Client: The target is Photosynthetic protein synthase I, from Vibrionaceae: MKVKILVLAAALLAGLGARYAVDHFEEPKTAAVSNFALETGSSPMNLFDANDERVRVVYFGYTHCPDVCPTSLAILAASLKSLPEDTLQAIRPVFITLDPKRDTPDAAKEYAGYFHPMIEGGSGSEDTINALAKKYGVLYQVTELEDSAMEYAVDHSSYFYFLSPEGALLEKVPHTLNPNMVSDAIFRLTETATQ

The starting nanobody, numbered sequentially, is: QVQLVESGGGLVQAGGSLRLSCAASGYTFSIGLMGWFRQAPGKEREGVAAMLLKVDFPLYADSVKGRFTISRDKGKNTVYLQMDSLKPEDTATYYCAAGSSGLRPEYMKQWGQGTQVTVSS

Computed backbone of the complex, before any changes:
């Protein structure tokens, strides 16, 4: 009787542990972080580099997005304009496309730059973008547009992802029209008692 | 349907200024962006400046930053382009457009008829 209960409890704990590992398993923390081959313009982006201690403020979108992406990037730009210089030097704002077929590294860089000169714009192969989106749970789906000048739209979750230099997810801030929600998260994550 | 009417073009000497206006009529609040594009003879149409209407955020092409200013009058559904320090290379037909996707002409859904800007040296 006690052995059957112990076996059932062990199986339950193993099942919960496996489910927790699957649900919260970050891709192998070492190789996957270093191997996202992203480009900005004609240069490697090197999004995850432990020698670059800045907090990454990442927005996933695409250049053909009609409303939410440009609004979110405008809000990010407004937040950046309100920050003191020492805080700005502690962050690395980045736009990553979910639509690499249409958004080349040059297109992504140009698009991000329209909003603020600090915002980097990145693209990569479809496999690279899919792996990166999967790592952070960025849900996106391509939907063809029937009577549109656009060939298709990309439906996606809209968050600002705050990442450590090694690629750990520190915080998510949902799409907002209030720049203070973004700047407050920046202050929280860069306030290292260094001033 | 949205109808866009430009005005304010003309001939000006280099270093001079012009102000373009674009009045929108028959529009709905579904328009996310209004802006200005230009096309010189023998060249492709290119984005100049646009306004994200929901947040009043201006976008500028690098070639015009610091010289051109886009603004809007919410009460009149009108967008303005103040063009200062004009150069001969700014000579083009300037089109008002409404749509999305920043400064990319292929994603504009409505176009004005255009107004000529000529900058003489």
């Amino acid at each position: 009787m006690k052995v059957k209960i112990l076996v059932l409890a062990a199986a339950l704990l193993a099942g919960l542990g496996a489910r927790y590992a699957v649900d919260h398993f970050e891709e192998p923390k070492t190789a996957a972080v270093s191997n996202f081959a992203l480009e900005t313009g004609s240069s490697p982006m090197n999004l995850f580099d432990a020698n670059d201690e800045r907090v990454r403020v990442v927005y996933f979108g695409y250049t053909h997005c009609p409303d939410v992406c440009p609004t979110s990037l405008a809000i990010l730009a407004a937040s950046l304009k309100s920050l003191p210089e020492d805080t700005l030097q502690a962050i690395r704002p980045v736009f990553i496309t979910l639509d690499p077929k249409r958004d080349t590294p040059d297109a992504a860089k140009e698009y991000a730059g329209y909003f603020h000169p600090m915002i980097e714009g990145g693209s990569g192969s479809e496999d690279t973008i899919n792996a990166l989106a999967k790592k952070y749970g960025v849900l996106y789906q391509v939907t063809e547009l029937e009577d549109s000048a656009m060939e298709y739209a990309v439906d996606h979750s809209s968050y600002f992802y705050f990442l450590s230099p090694e690629g750990a997810l520190l915080e998510k801030v949902p799409h907002t029209l209030n720049p203070n929600m973004v700047s407050d998260a920046i202050f929280r994550l860069t306030e290292t008692a260094t001033q | 349907q949205v109808q866009l009417v430009e005005s304010g073009g003309g001939l000006v000497q280099a270093g001079g200024s012009l102000r373009l206006s674009c009045a929108a009529s028959g529009y709905t609040f579904s328009i996310g962006l209004m802006g200005w594009f230009r096309q010189a003879p023998g060249k492709e149409r290119e984005g100049v400046a646009a306004m994200l209407l929901k947040v009043d955020f201006p976008l500028y092409a690098d070639s015009v930053k610091g010289r051109f200013t886009i603004s809007r009058d919410k009460g009149k559904n009108t967008v303005y382009l103040q063009m200062d320090s004009l150069k001969p290379e700014d000579t083009a037909t300037y089109y008002c457009a409404a749509g999305s996707s920043g400064l990319r002409p292929e994603y504009m859904k409505q176009w004005g008829q255009g107004t000529q800007v000529t900058v003489s040296s």

Consultant: All structures and binding changes here are computed, not measured.

Client: The first trial is S101L, in the binder's CDR3. Ser101 hydrogen-bonds to the backbone of target Thr63 and rests against His64.

Consultant: Predicted binding is reduced, and the model cannot place the binder reliably. Leucine may be too bulky so near the target's backbone.

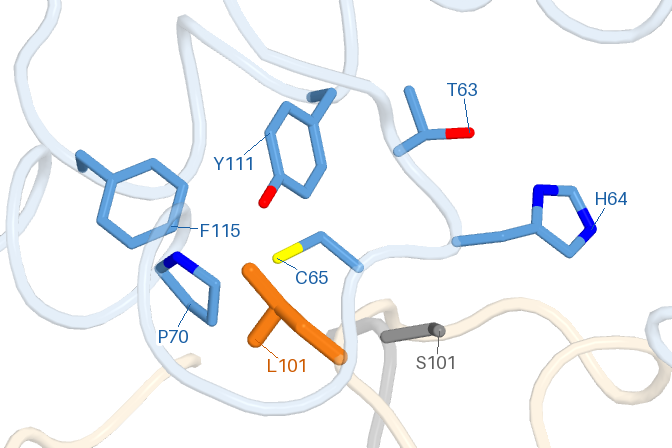
S101L near target Thr63 and His64, with the old side chain gray, the new one orange and target residues blue. Only one of the repeated predictions is pictured each time, with dashes for its possible hydrogen bonds; the discussion ignores those that don't recur across predictions.

Client: What about S101F+R104L+Y107Q? Besides Ser101, this replaces Arg104, which grazes target Ala107 and Glu110, and Tyr107, which lies against His64.

Consultant: Predicted affinity falls sharply, with no dependable pose. Bulk at 101 is again a suspect, though the changes cannot be separated.

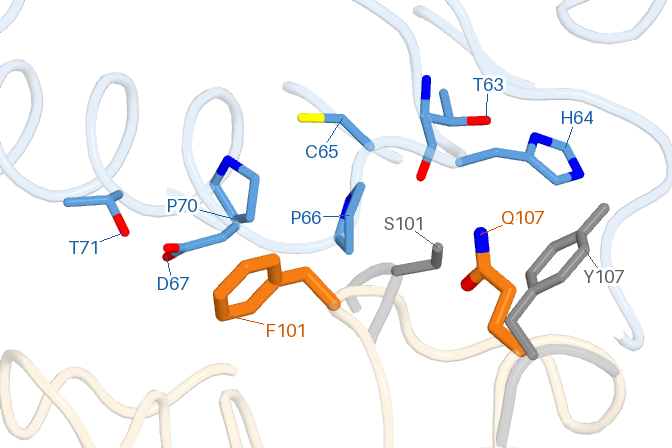
S101F and Y107Q, laid onto the earlier pose, near target His64 and Pro66.

Client: And S101G+R104K+Y107L, at the same positions?

Consultant: Predicted binding is improved, making this the reference. Gly101 forms a backbone hydrogen bond with target Pro66, Lys104 meets Thr63, and Leu107 contacts His64 and Met150. In the binder's framework, Tyr60 and Lys65 gain hydrogen bonds to the backbones of target Tyr114 and Gly113. Smaller side chains may let the binder settle closer, but no single change can be credited.

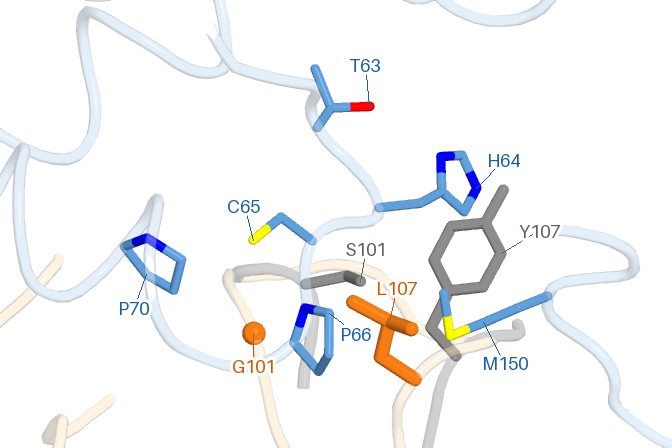
S101G and Y107L near target His64, Pro66 and Met150.

Client: G32K+S100T+G101S? Gly32, in CDR1, has no steady contact, while Ser100 and Gly101 both meet target Pro66.

Consultant: The set is predicted to be deleterious. Lys32 gains a salt bridge to target Asp67, Thr100 stays on Pro66, and Ser101 bonds to the backbones of Thr63 and Cys65. However, the backbone bonds from binder residues 101 and 60 disappear, which may outweigh those gains.

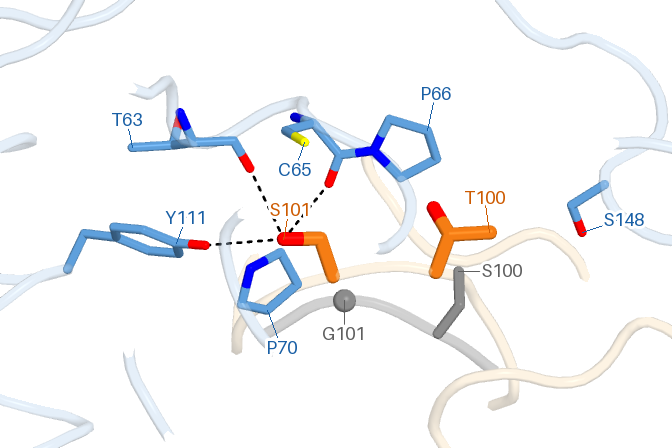
G101S and S100T near target Thr63, Cys65 and Pro66.

Client: K54W+S100V+G101Y changes both residues on Pro66, along with CDR2's Lys54, which forms a salt bridge with target Asp67.

Consultant: Predicted binding is greatly reduced, and the pose is uncertain. Losing the charge pair or crowding position 101 could each explain it.

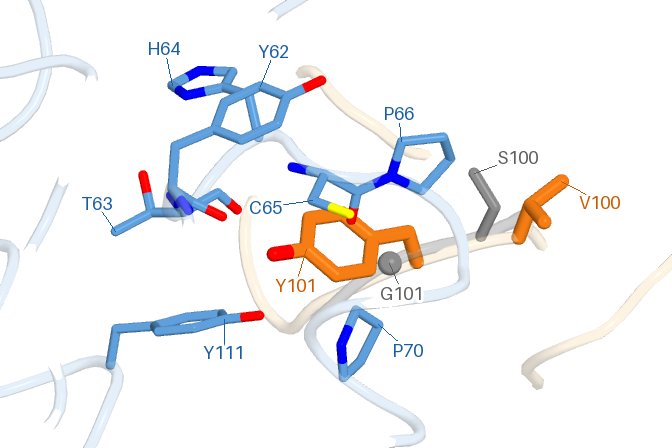
G101Y and S100V, laid onto the earlier pose, near target Cys65 and Pro66.

Client: How does F57P+G101E+L103W fare? Phe57 lies on target Ala74, Ala77 and Phe115, Gly101 bonds to Pro66, and Leu103 touches Tyr114.

Consultant: Predicted affinity drops steeply, and no reliable complex emerges. Proline gives up an aromatic ring on a nonpolar patch, while the other changes add bulk, so several causes are plausible.

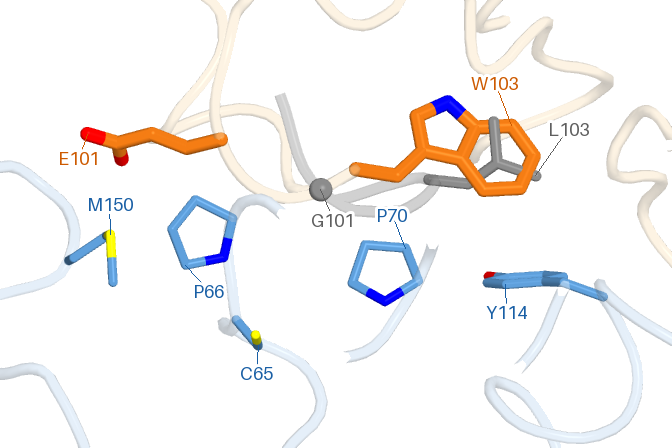
G101E and L103W, laid onto the earlier pose, near target Pro66 and Tyr114.

Client: L52V+F57L+L59S is all in CDR2. Leu52 contacts target Pro70, Phe57 the alanines and Phe115, and Leu59 both Tyr114 and Phe115.

Consultant: It is predicted to be strongly deleterious, with no trustworthy placement. Every side chain shrinks, probably leaving the target's hydrophobic helical surface poorly covered.

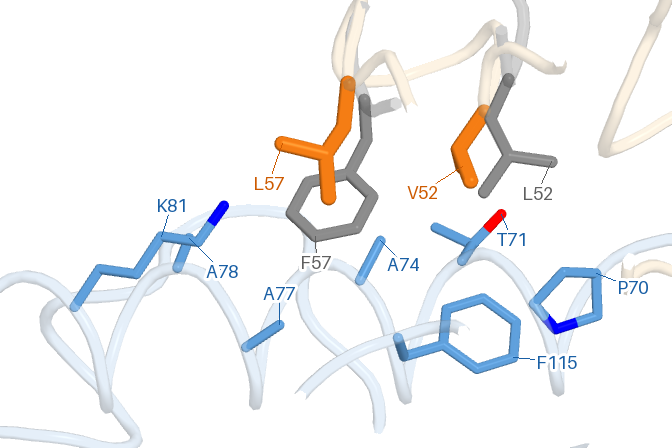
F57L and L52V near target Pro70, Ala74 and Phe115.

Client: And L52Y+G101R+K104V? These residues currently meet target Pro70, Pro66 and Thr63, respectively.

Consultant: Predicted binding is much reduced, and the model settles on no clear arrangement. Tyrosine and arginine may both overfill their sites.

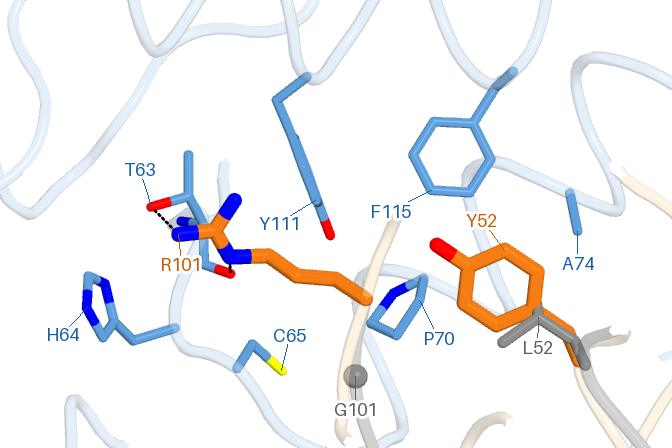
G101R and L52Y near target His64, Cys65 and Pro70.

Client: What does V55L do? Val55, in CDR2, only brushes target Thr71, Ala74 and Leu177.

Consultant: Predicted affinity rises, and the change joins the reference. Leu55 sits against Thr71, its extra length apparently bridging a gap that valine leaves open.

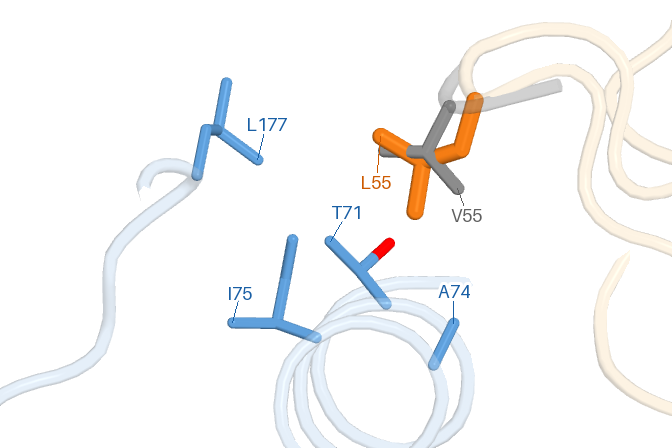
V55L near target Thr71, Ala74 and Ile75.

Client: G102A? Gly102, in CDR3, makes only faint contact with target Tyr111 and Tyr114.

Consultant: This is predicted to be beneficial and is carried forward. Ala102 nestles against Tyr111 and Phe115, so its methyl group likely fills a small hollow by those rings.

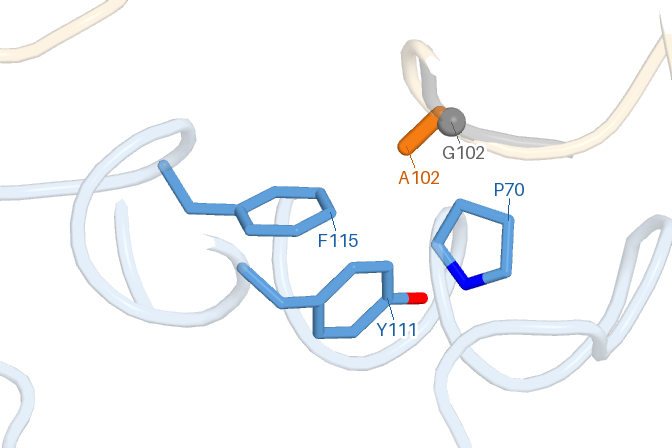
G102A near target Pro70, Tyr111 and Phe115.

Client: In K54S+G101V+L107Y, the old residues supply the Asp67 salt bridge, the Pro66 backbone bond and the contacts with His64 and Met150.

Consultant: Predicted affinity falls a long way, leaving no credible pose. Serine cannot replace the charge, and branched valine may not fit where glycine does, but neither effect is isolated.

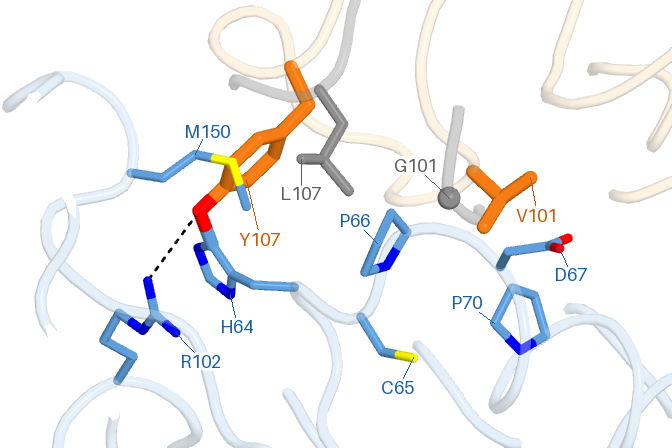
L107Y and G101V near target His64, Pro66 and Met150.

Client: What about K54T+P58M+L103H? Lys54 pairs with target Asp67, Pro58 skims Tyr114, and Leu103 leans on that same ring.

Consultant: Predicted binding is severely reduced, and the binder's position is unresolved. The salt bridge is sacrificed again, though losing proline's stiffness or leucine's nonpolar contact could matter too.

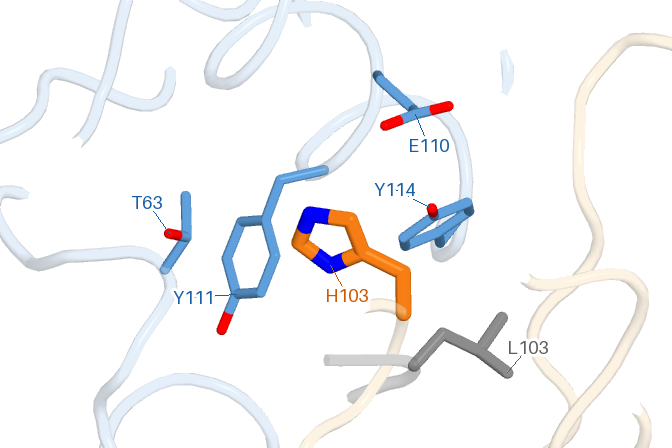
L103H, laid onto the earlier pose, near target Tyr111 and Tyr114.

Client: L107W alone? Leu107 rests on target His64 and Met150.

Consultant: The change is predicted to be strongly deleterious. Trp107 keeps both partners and adds Thr63, and binder Lys104 gains a salt bridge to Glu110. Yet Lys104 leaves Thr63 and Ala102 loses Phe115, suggesting that the large ring pushes CDR3 out of place.

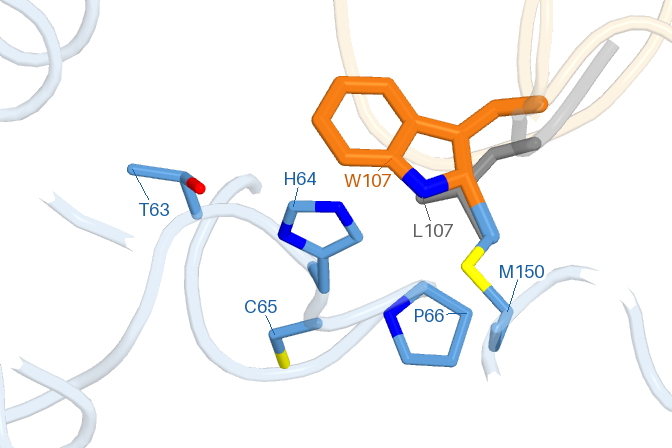
L107W near target Thr63, His64 and Met150.

Client: And S100R, where the serine touches target Pro66?

Consultant: Predicted binding is essentially unchanged, so the reference keeps serine. Arg100 still contacts Pro66, while binder Ala102 loses Tyr111. There seems to be room for a long side chain, but its charge finds no partner.

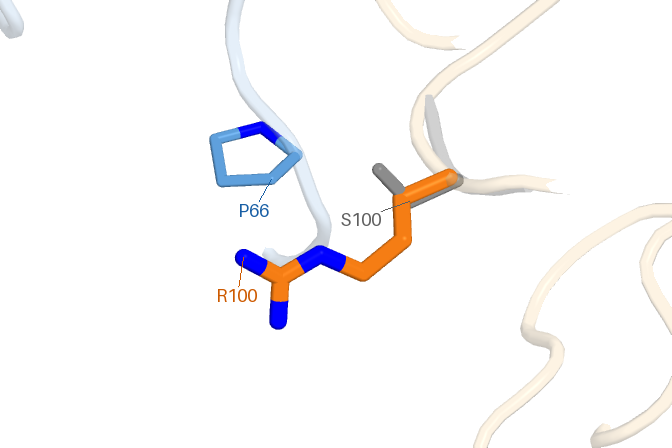
S100R beside target Pro66.

Client: L107Y puts the original tyrosine in place of the leucine on His64 and Met150. What happens?

Consultant: Predicted affinity falls markedly. Tyr107 contacts His64 and bonds to its backbone, and binder Glu106 also bonds to His64. But the Met150 contact goes, as do the binder's links from Tyr60 to Tyr114, Ala102 to Phe115 and Lys104 to Thr63. Like tryptophan, tyrosine appears to disturb the surrounding fit.

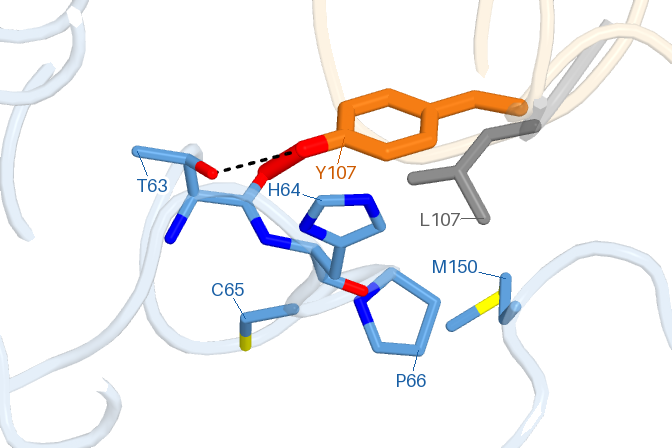
L107Y near target Thr63, His64 and Met150.

Client: L59R+E106I+L107P? Leu59 covers target Tyr114 and Phe115, Glu106 lightly touches His64 and Ala149, and Leu107 meets His64 and Met150.

Consultant: Predicted binding is heavily reduced, without a convincing pose. Arginine brings charge to a hydrophobic contact and proline may distort CDR3, though their shares are unknown.

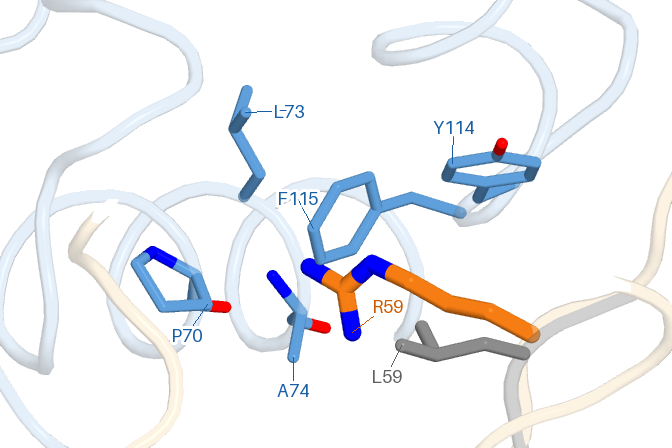
L59R, laid onto the earlier pose, near target Tyr114 and Phe115.

Client: Which design comes out best overall?

Consultant: The one carrying V55L+S101G+G102A+R104K+Y107L. Its predicted binding is greatly improved over the start, and its interface is modelled with confidence: QVQLVESGGGLVQAGGSLRLSCAASGYTFSIGLMGWFRQAPGKEREGVAAMLLKLDFPLYADSVKGRFTISRDKGKNTVYLQMDSLKPEDTATYYCAAGSGALKPELMKQWGQGTQVTVSS

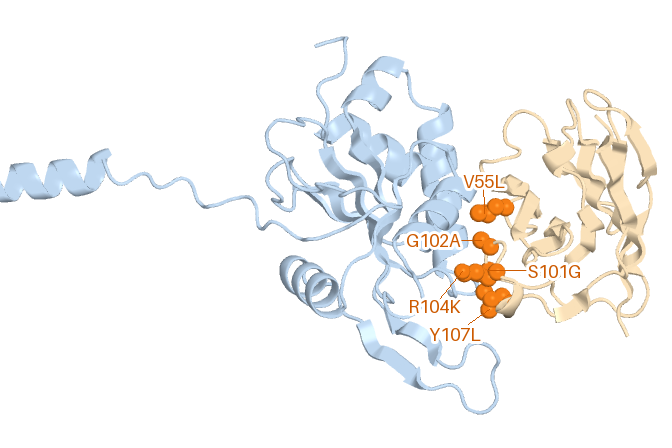
The whole final complex, with the target pale blue, the binder pale orange and the changed side chains as orange spheres.

Client: So what does this target want from a binder?

Consultant: The predictions favor nonpolar cover of its helices: binder Leu52 on Pro70, Leu55 on Thr71 and Ile75, Phe57 on Ala74, Ala77 and Phe115, and Leu59 and Leu103 on Tyr114. Alanine at 102 fits against Tyr111 and Phe115, and the framework bonds to the backbones of Gly113 and Tyr114.

Along the target's loops, they favor glycine at 101 by Pro66, leucine at 107 on His64 and Met150, and lysines at 54 and 104 for Asp67 and Thr63. Position 100 tolerates serine or arginine.

They disfavor bulk at 101 and aromatic rings at 107, even when those rings add contacts. Shrinking the CDR2 hydrophobic residues or removing Lys54 also looks costly, though that evidence comes only from combined changes.